The target is a bacterial S-adenosylmethionine decarboxylase proenzyme.

Target sequence: MDHSAFQDHQDSHENSVETETNWPSTENESDFFVEKDGLKFAGTHLLLDLWGASNLDNPDQIGASLEEAALASEATILHTHMHHFTPTGVSGVVVLAESHISIHTWPERDFAAVDVFMCGACDPYKAVQVIKKAFKPSHIGFSEHRRGLLP

Starting minibinder sequence: QNLTDRDLRRVIRKIEANAGEPQILRLNYPKFSDDVILDFALRIIKKLNSGGFRSFVTVDKDEASITITIFV

Computed backbone of the complex, before any changes:
């Protein structure tokens, strides 16, 4: 639990915005923005398309698998909710102190869309191998987006 | 058996050489396990994003392949 809500990071920090300022590299770590390769941003968002996947229609099993993925990234789980649709399919979220993991499944197409979004020091990439083992896709597409990228 | 940082650098340098253009690269690793291939694909997209590229990466288990699409 590395950048959880239990840490009280009080820094002097962001100057007032009386003038247009370039974002310097370091003023306030209490907001969980990360700095990497000279860029500052709120967090890393992985979008995963799982094709030829299985285990897509049991909400309790799916929820447990996503919780395991969150723990592999050393994230802090706050709440899990999975909704099962009639006749098939699950949509749900694992709420994290560091943001979330969400899923929507199409068992009739052997397809799931998974979002892994994490701020702070959490590495969402560690969740991917757990997700692969849980859903056993034959084909994975993924992209990464930095959210909150500062100029 | 693993894919190395040298292997990663080779892929990244090829993409960097064509920066500013749309690209599609197809990489085949038939002698590596699924877990090694996925880990390598994740290392690729992580490195590309740090370098300012917009990319979509696909891993095909049956073909033992990684496809990298670079957008402009």
């Amino acid at each position: 639990m590395d950048h959880s809500a239990f840490q009280d990071h009080q820094d002097s920090h962001e100057n007032s915005v009386e003038t247009e300022t370039n974002w310097p590299s370091t003023e306030n770590e209490s907001d969980f923005f990360v700095e990497k390769d000279g860029l500052k941003f709120a967090g890393t968002h992985l979008l995963l398309d799982l094709w030829g996947a299985s285990n897509l229609d049991n909400p309790d099993q799916i929820g447990a698998s996503l919780e395991e993925a969150a723990l592999a990234s050393e994230a802090t789980i706050l709440h899990t909710h999975m909704h099962h649709f009639t006749p098939t399919g699950v949509s749900g979220v694992v709420v994290l102190a560091e943001s979330h993991i969400s899923i929507h499944t199409w068992p009739e197409r052997d397809f799931a869309a998974v979002d892994v979004f994490m701020c702070g020091a959490c590495d969402p990439y560690k969740a991917v191998q757990v997700i692969k083992k849980a859903f056993k896709p034959s084909h994975i597409g993924f992209s990464e987006h930095r959210r909150g990228l500062l100029p | 058996q693993n894919l190395t940082d040298r292997d990663l650098r080779r892929v990244i340098r090829k993409i960097e050489a064509n920066a500013g253009e749309p690209q599609i690269l197809r990489l085949n690793y038939p002698k590596f396990s699924d877990d090694v291939i996925l880990d390598f694909a994740l290392r690729i997209i992580k490195k590309l994003n740090s370098g300012g590229f917009r990319s979509f990466v696909t891993v095909d288990k049956d073909e033992a392949s990684i496809t990298i699409t670079i957008f402009v």

Nothing here is measured in a lab: every structure is predicted, and every effect is judged from the computed interface.

The first design combines Asn49Ala and Val59Trp. On the binder's second helix, Asn49 hydrogen-bonds to target Glu144 and touches Arg146; on its second strand, Val59 pairs backbones with target Ile140 and touches Phe142. The design is predicted to bind far better and becomes the incumbent, carrying both mutations forward. Ala49 touches only Glu144, while Trp59 keeps the pairing and spreads across target Lys132, His139 and Ile140. The broad ring plausibly buries more surface, though neither mutation is tested alone.

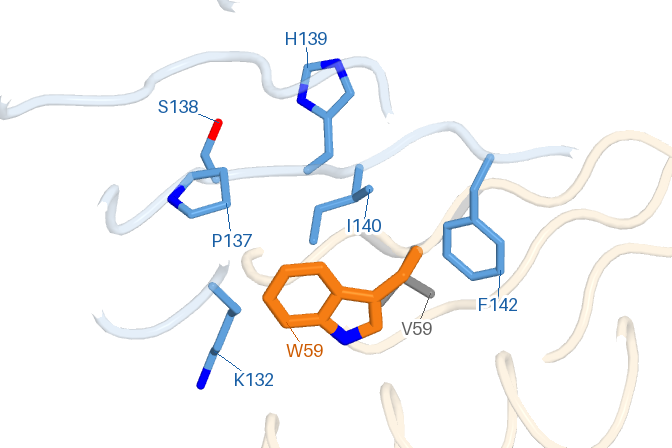
Val59Trp, with the old side chain in gray, the new in orange, and target residues including Lys132, His139 and Ile140 in blue. Throughout, dashed lines are the polar contacts of just the one model drawn; only those that persist from model to model count as bonds in the text.

Leu38Pro replaces a helix residue nestled against target Gln129, Lys132, Ile140 and Phe142. Predicted binding is far worse than the incumbent's. Pro38 reaches only Lys132, so the mutation probably empties a hydrophobic contact, and proline may also strain the helix.

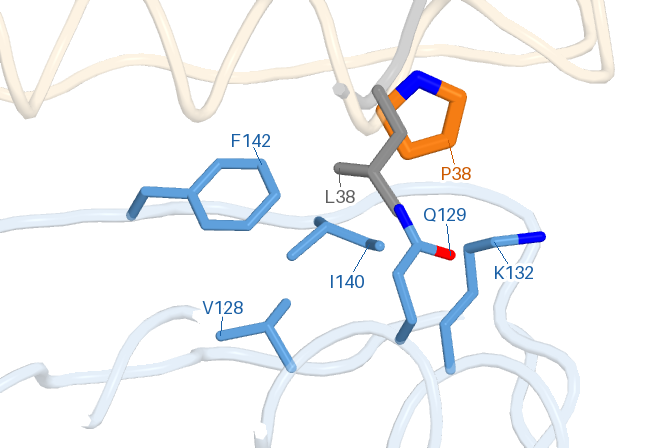
Leu38Pro beside target Gln129, Lys132, Ile140 and Phe142.

Ile45Arg changes a helix residue that rests on target Tyr125, Phe142 and Ser143. This design is predicted to bind much worse. Arg45 keeps those neighbours and hydrogen-bonds to the target's Glu144 backbone, but the binder shifts and its Ala49 leaves Glu144. Placing a long, charged side chain in this aromatic patch likely costs more than the bond returns.

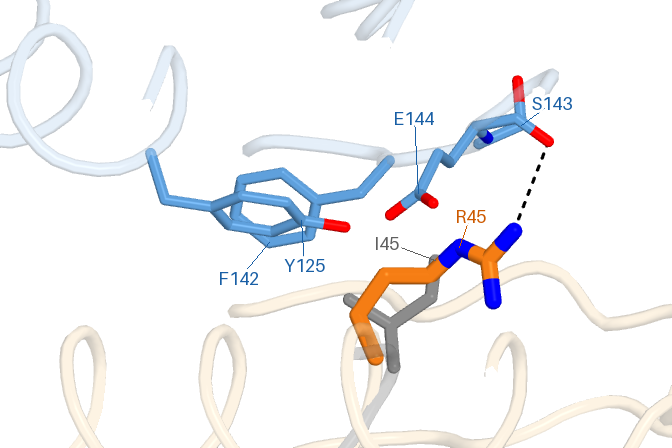
Ile45Arg with target Tyr125, Phe142 and Glu144, the old binder overlaid on the new pose.

Ala41Tyr puts a ring where a methyl group on the helix meets target Phe142. The incumbent stays, as the variant is predicted to bind far worse. Tyr41 hydrogen-bonds to the target's Ile140 backbone, the pose moves, and binder Asp35, Leu38 and Ile45 each lose a contact. There seems to be too little room for the ring.

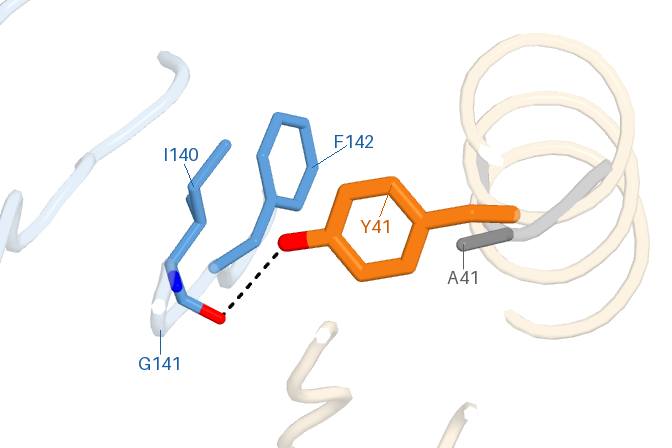
Ala41Tyr near target Ile140, Gly141 and Phe142, with the binders overlaid.

Asp39Pro and Asp60Leu come together. Helix residue Asp39 grazes target Gln129, and strand residue Asp60 lies against target His139. The pair is predicted to bind much worse. Both new residues keep those contacts, but binder Asp34 loses its salt bridge to target Lys132, and binder Asp35 and Leu38 lose contacts with Gln129. Losses clustered on the helix suggest distortion by proline, although the leucine may contribute.

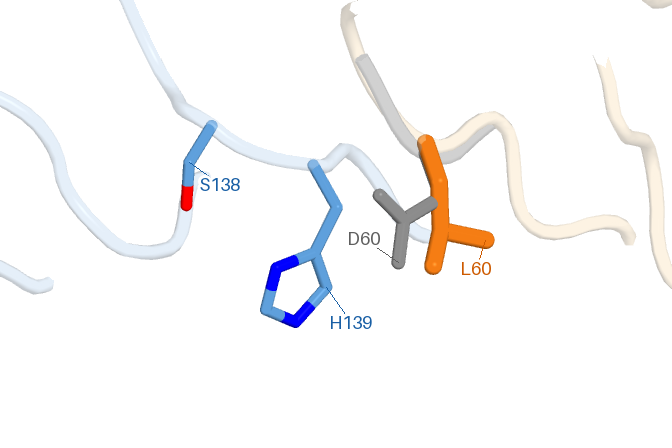
Asp60Leu beside target Ser138 and His139.

Ala41Met tries a flexible side chain in place of the alanine facing target Phe142. Compared with the incumbent, it is predicted to bind worse. Met41 still touches Phe142, but the binder moves, separating its Leu38 from target Ile140 and its Leu42 from target Tyr125. Even flexible bulk appears to unseat the helix.

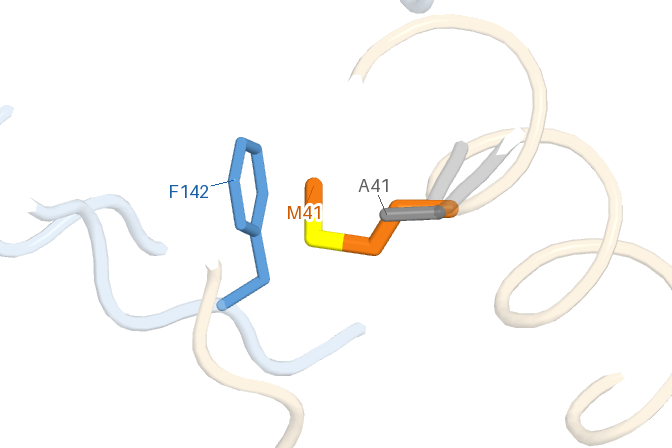
Ala41Met facing target Phe142.

Asp34Glu and Asp35Glu lengthen two helix residues that form salt bridges with target Lys132; Asp35 also has a backbone hydrogen bond with target Gln129. Predicted binding is about the same, and the incumbent stands. Both salt bridges survive while the hydrogen bond goes, suggesting that charge matters more here than length.

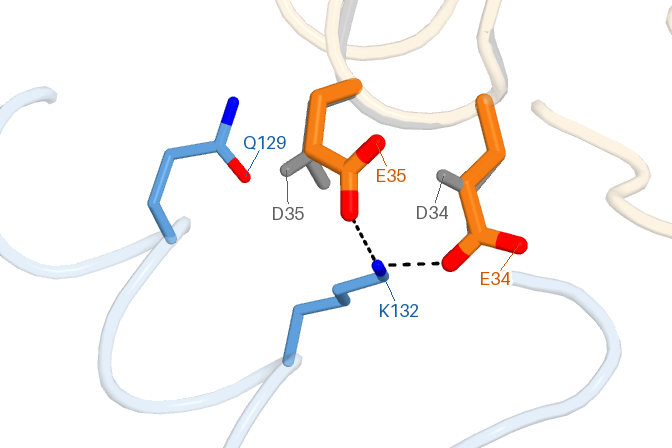
Asp34Glu and Asp35Glu with target Gln129 and Lys132, the binders overlaid.

Ile45Tyr swaps the isoleucine against target Tyr125, Phe142 and Ser143 for an aromatic residue. The result is predicted to bind far worse. Tyr45 adds a hydrogen bond to the target's Glu144 backbone, but binder Ala49 loses Glu144 and binder Trp59 loses target His139. As with arginine, a large side chain with a polar tip seems to fit poorly.

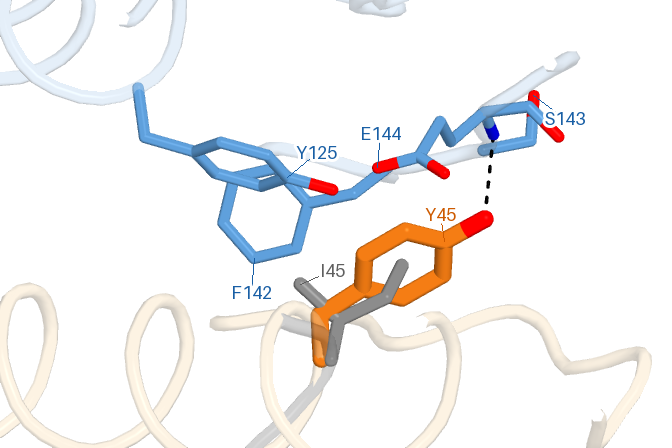
Ile45Tyr among target Tyr125, Phe142, Ser143 and Glu144, the binders overlaid.

Ala41Ile is paired with Ser50Tyr. Ala41 touches target Phe142, and Ser50, further along the helix, hydrogen-bonds to target Asp37. The design is predicted to bind worse. Ile41 stays on Phe142 and Tyr50 lies against the target's Lys36, Asp37 and Phe41, but the pose shifts and binder Asp35 loses its salt bridge. Crowding at binder position 41 would match the other substitutions there, though the two effects cannot be separated.

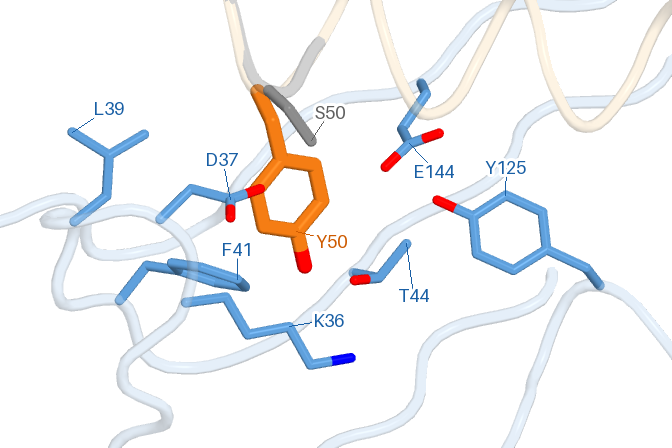
Ser50Tyr near target Lys36, Asp37 and Phe41, the binders overlaid.

Thr58Glu alters a strand residue that only brushes target His139, Ile140 and Gly141. Predicted to bind better, this design becomes the incumbent, and Glu58 is carried forward. The glutamate lies against His139 and hydrogen-bonds to it, while binder Asp60 trades its packing on that histidine for a hydrogen bond. The longer side chain probably reaches a polar partner that threonine could not.

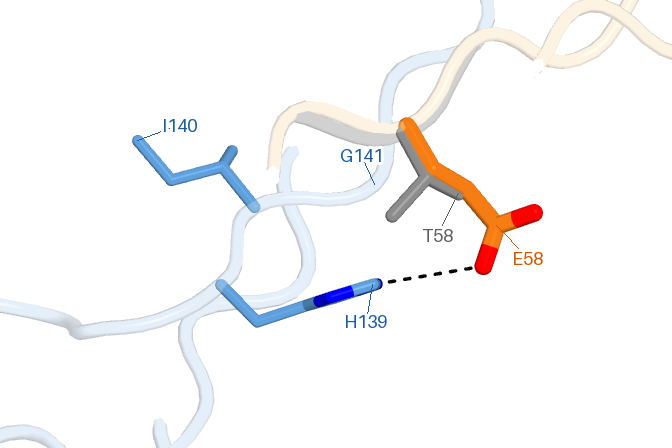
Thr58Glu alongside target His139, Ile140 and Gly141.

Val57Gln and Trp59Gln make two strand residues polar. Val57 touches target Phe142, and Trp59 covers target Lys132, His139 and Ile140. Against the new incumbent, the design is predicted to bind far worse. Both backbone pairings persist and Gln57 still meets Phe142, but Gln59 loses all of the tryptophan's packing. That loss is a likely cause, though Gln57 may share the blame.

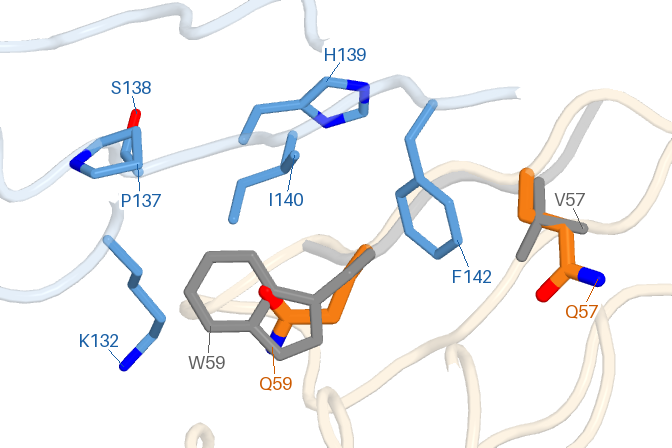
Val57Gln and Trp59Gln opposite target Lys132, His139, Ile140 and Phe142.

Lys46Tyr replaces a helix lysine that forms a salt bridge with target Asp123 and leans on Tyr125. The prediction hardly moves, so the lysine stays. Tyr46 keeps the Tyr125 contact and gains a hydrogen bond to target Asp37 and a backbone hydrogen bond with target Arg146, which may offset the lost bridge.

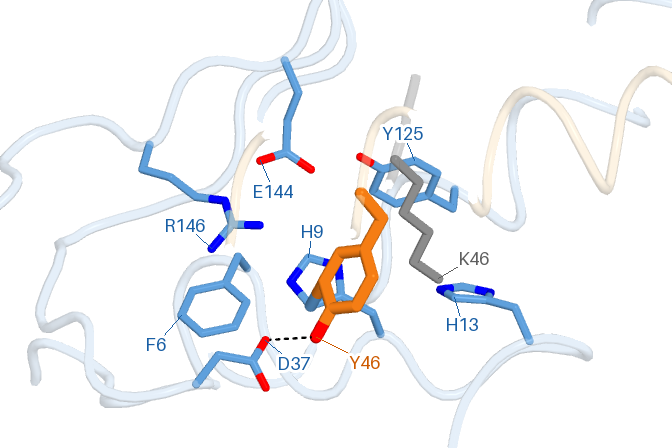
Lys46Tyr with target Asp37, Tyr125 and Arg146.

Ser50Asp comes with Ser55Ile. Ser50 hydrogen-bonds to target Asp37 and Arg146, while strand residue Ser55 skims target Phe142 and Ser143. The design is predicted to bind about as well as the incumbent and is set aside. Asp50 forms salt bridges with target Lys36 and Arg146, a gain perhaps cancelled by repulsion from Asp37. Ile55 remains peripheral.

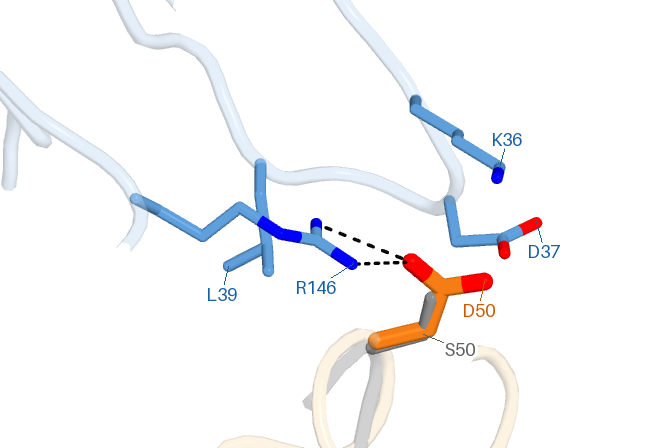
Ser50Asp among target Lys36, Asp37 and Arg146.

Asp34Trp and Lys61Ser remove two charges. Asp34 pairs with target Lys132, and loop residue Lys61 touches target Ser138 and bonds to it backbone to backbone. Binding is predicted to be worse. Ser61 preserves both contacts, whereas Trp34 merely rests on Lys132, and binder Asp35 loses its salt bridge too. Depriving Lys132 of these acidic partners is the likelier explanation, although neither mutation is isolated.

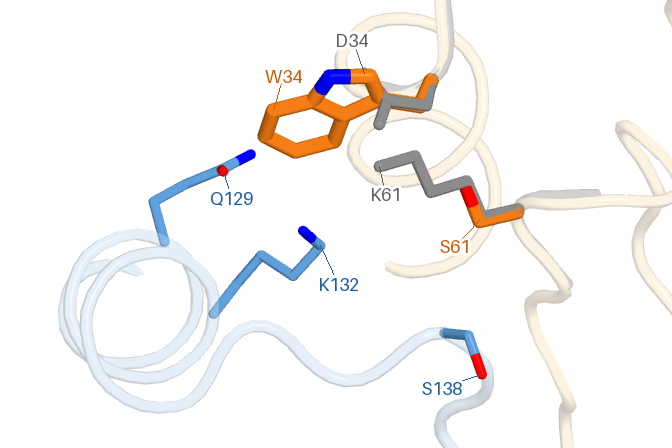
Asp34Trp and Lys61Ser with target Gln129, Lys132 and Ser138, the binders overlaid.

Ala49Ile enlarges the helix residue touching target Glu144. Predicted binding is essentially unchanged, and the alanine is kept. Ile49 also reaches target Arg146, but binder Ser50 loses its hydrogen bond to that arginine, possibly an even trade.

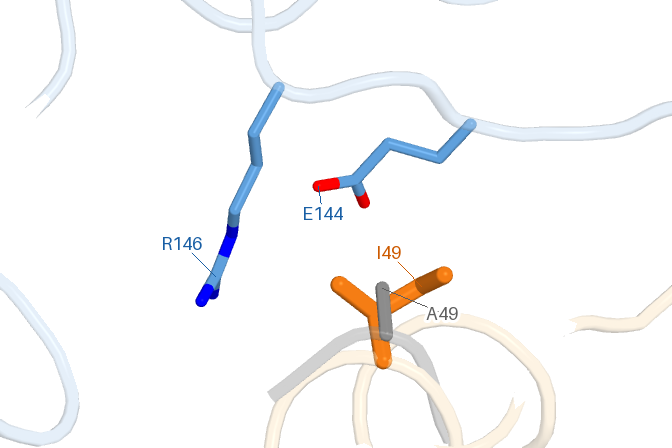
Ala49Ile beside target Glu144 and Arg146.

Ile45Met and Lys61Gln change the isoleucine on target Tyr125, Phe142 and Ser143 and the lysine on target Ser138. This design is predicted to bind much like the incumbent, which stays. Met45 retains its neighbours and adds target Glu144, and Gln61 keeps the backbone bond. Methionine presumably fits because it is nonpolar and pliable.

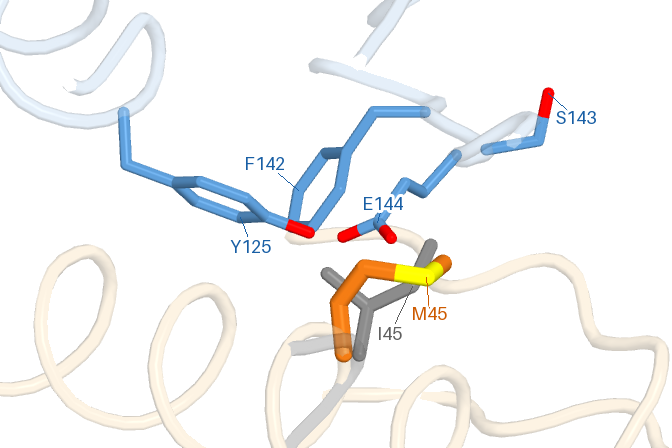
Ile45Met against target Tyr125, Phe142, Ser143 and Glu144.

Ala49Arg puts a positive charge where alanine meets target Glu144. No real change in binding is predicted, and the mutation is not kept. Arg49 touches Glu144 without forming a salt bridge and sits near the like-charged target Arg146, which loses its bond to binder Ser50. The position appears to have spare room but little to gain from filling it.

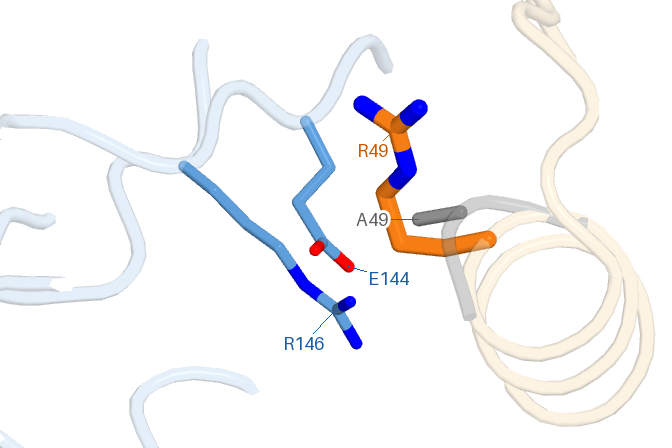
Ala49Arg next to target Glu144 and Arg146.

The best design overall carries Asn49Ala, Thr58Glu and Val59Trp, and is predicted to bind far better than the start, with a confidently modelled interface.

Final sequence: QNLTDRDLRRVIRKIEANAGEPQILRLNYPKFSDDVILDFALRIIKKLASGGFRSFVEWDKDEASITITIFV

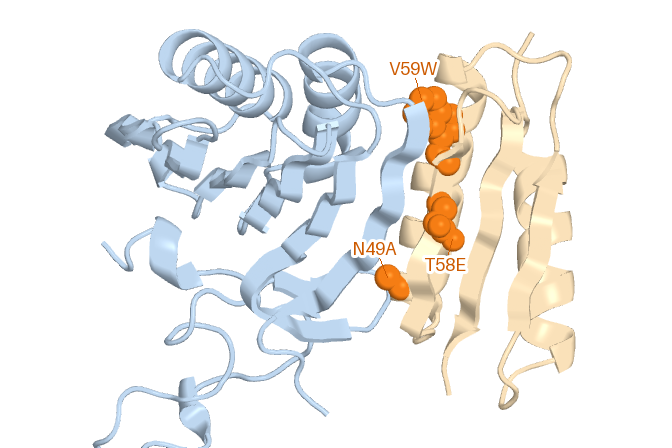
The whole final complex, with the target in pale blue, the binder in pale orange, and side chains that differ from the start as orange spheres.

The predictions favor a binder whose backbone at positions 57, 59 and 61 pairs with target Phe142, Ile140 and Ser138. Along that stretch they favor glutamate at 58 to engage target His139 and, judging from paired mutations, a large aromatic at 59. On the binder's helix, aliphatic side chains at 38, 42 and 45 cover the target's patch around Tyr125, Val128, Ile140 and Phe142, with a small alanine at binder position 41. Acidic residues at binder positions 34 and 35 meet target Lys132, while binder positions 46, 49 and 50 tolerate some variety.

The predictions disfavor proline in the helix, added bulk at 41, arginine or tyrosine at 45, and glutamines at 57 and 59 together. In these models, an extra hydrogen bond does not make up for disturbing the fit between the helix and the target.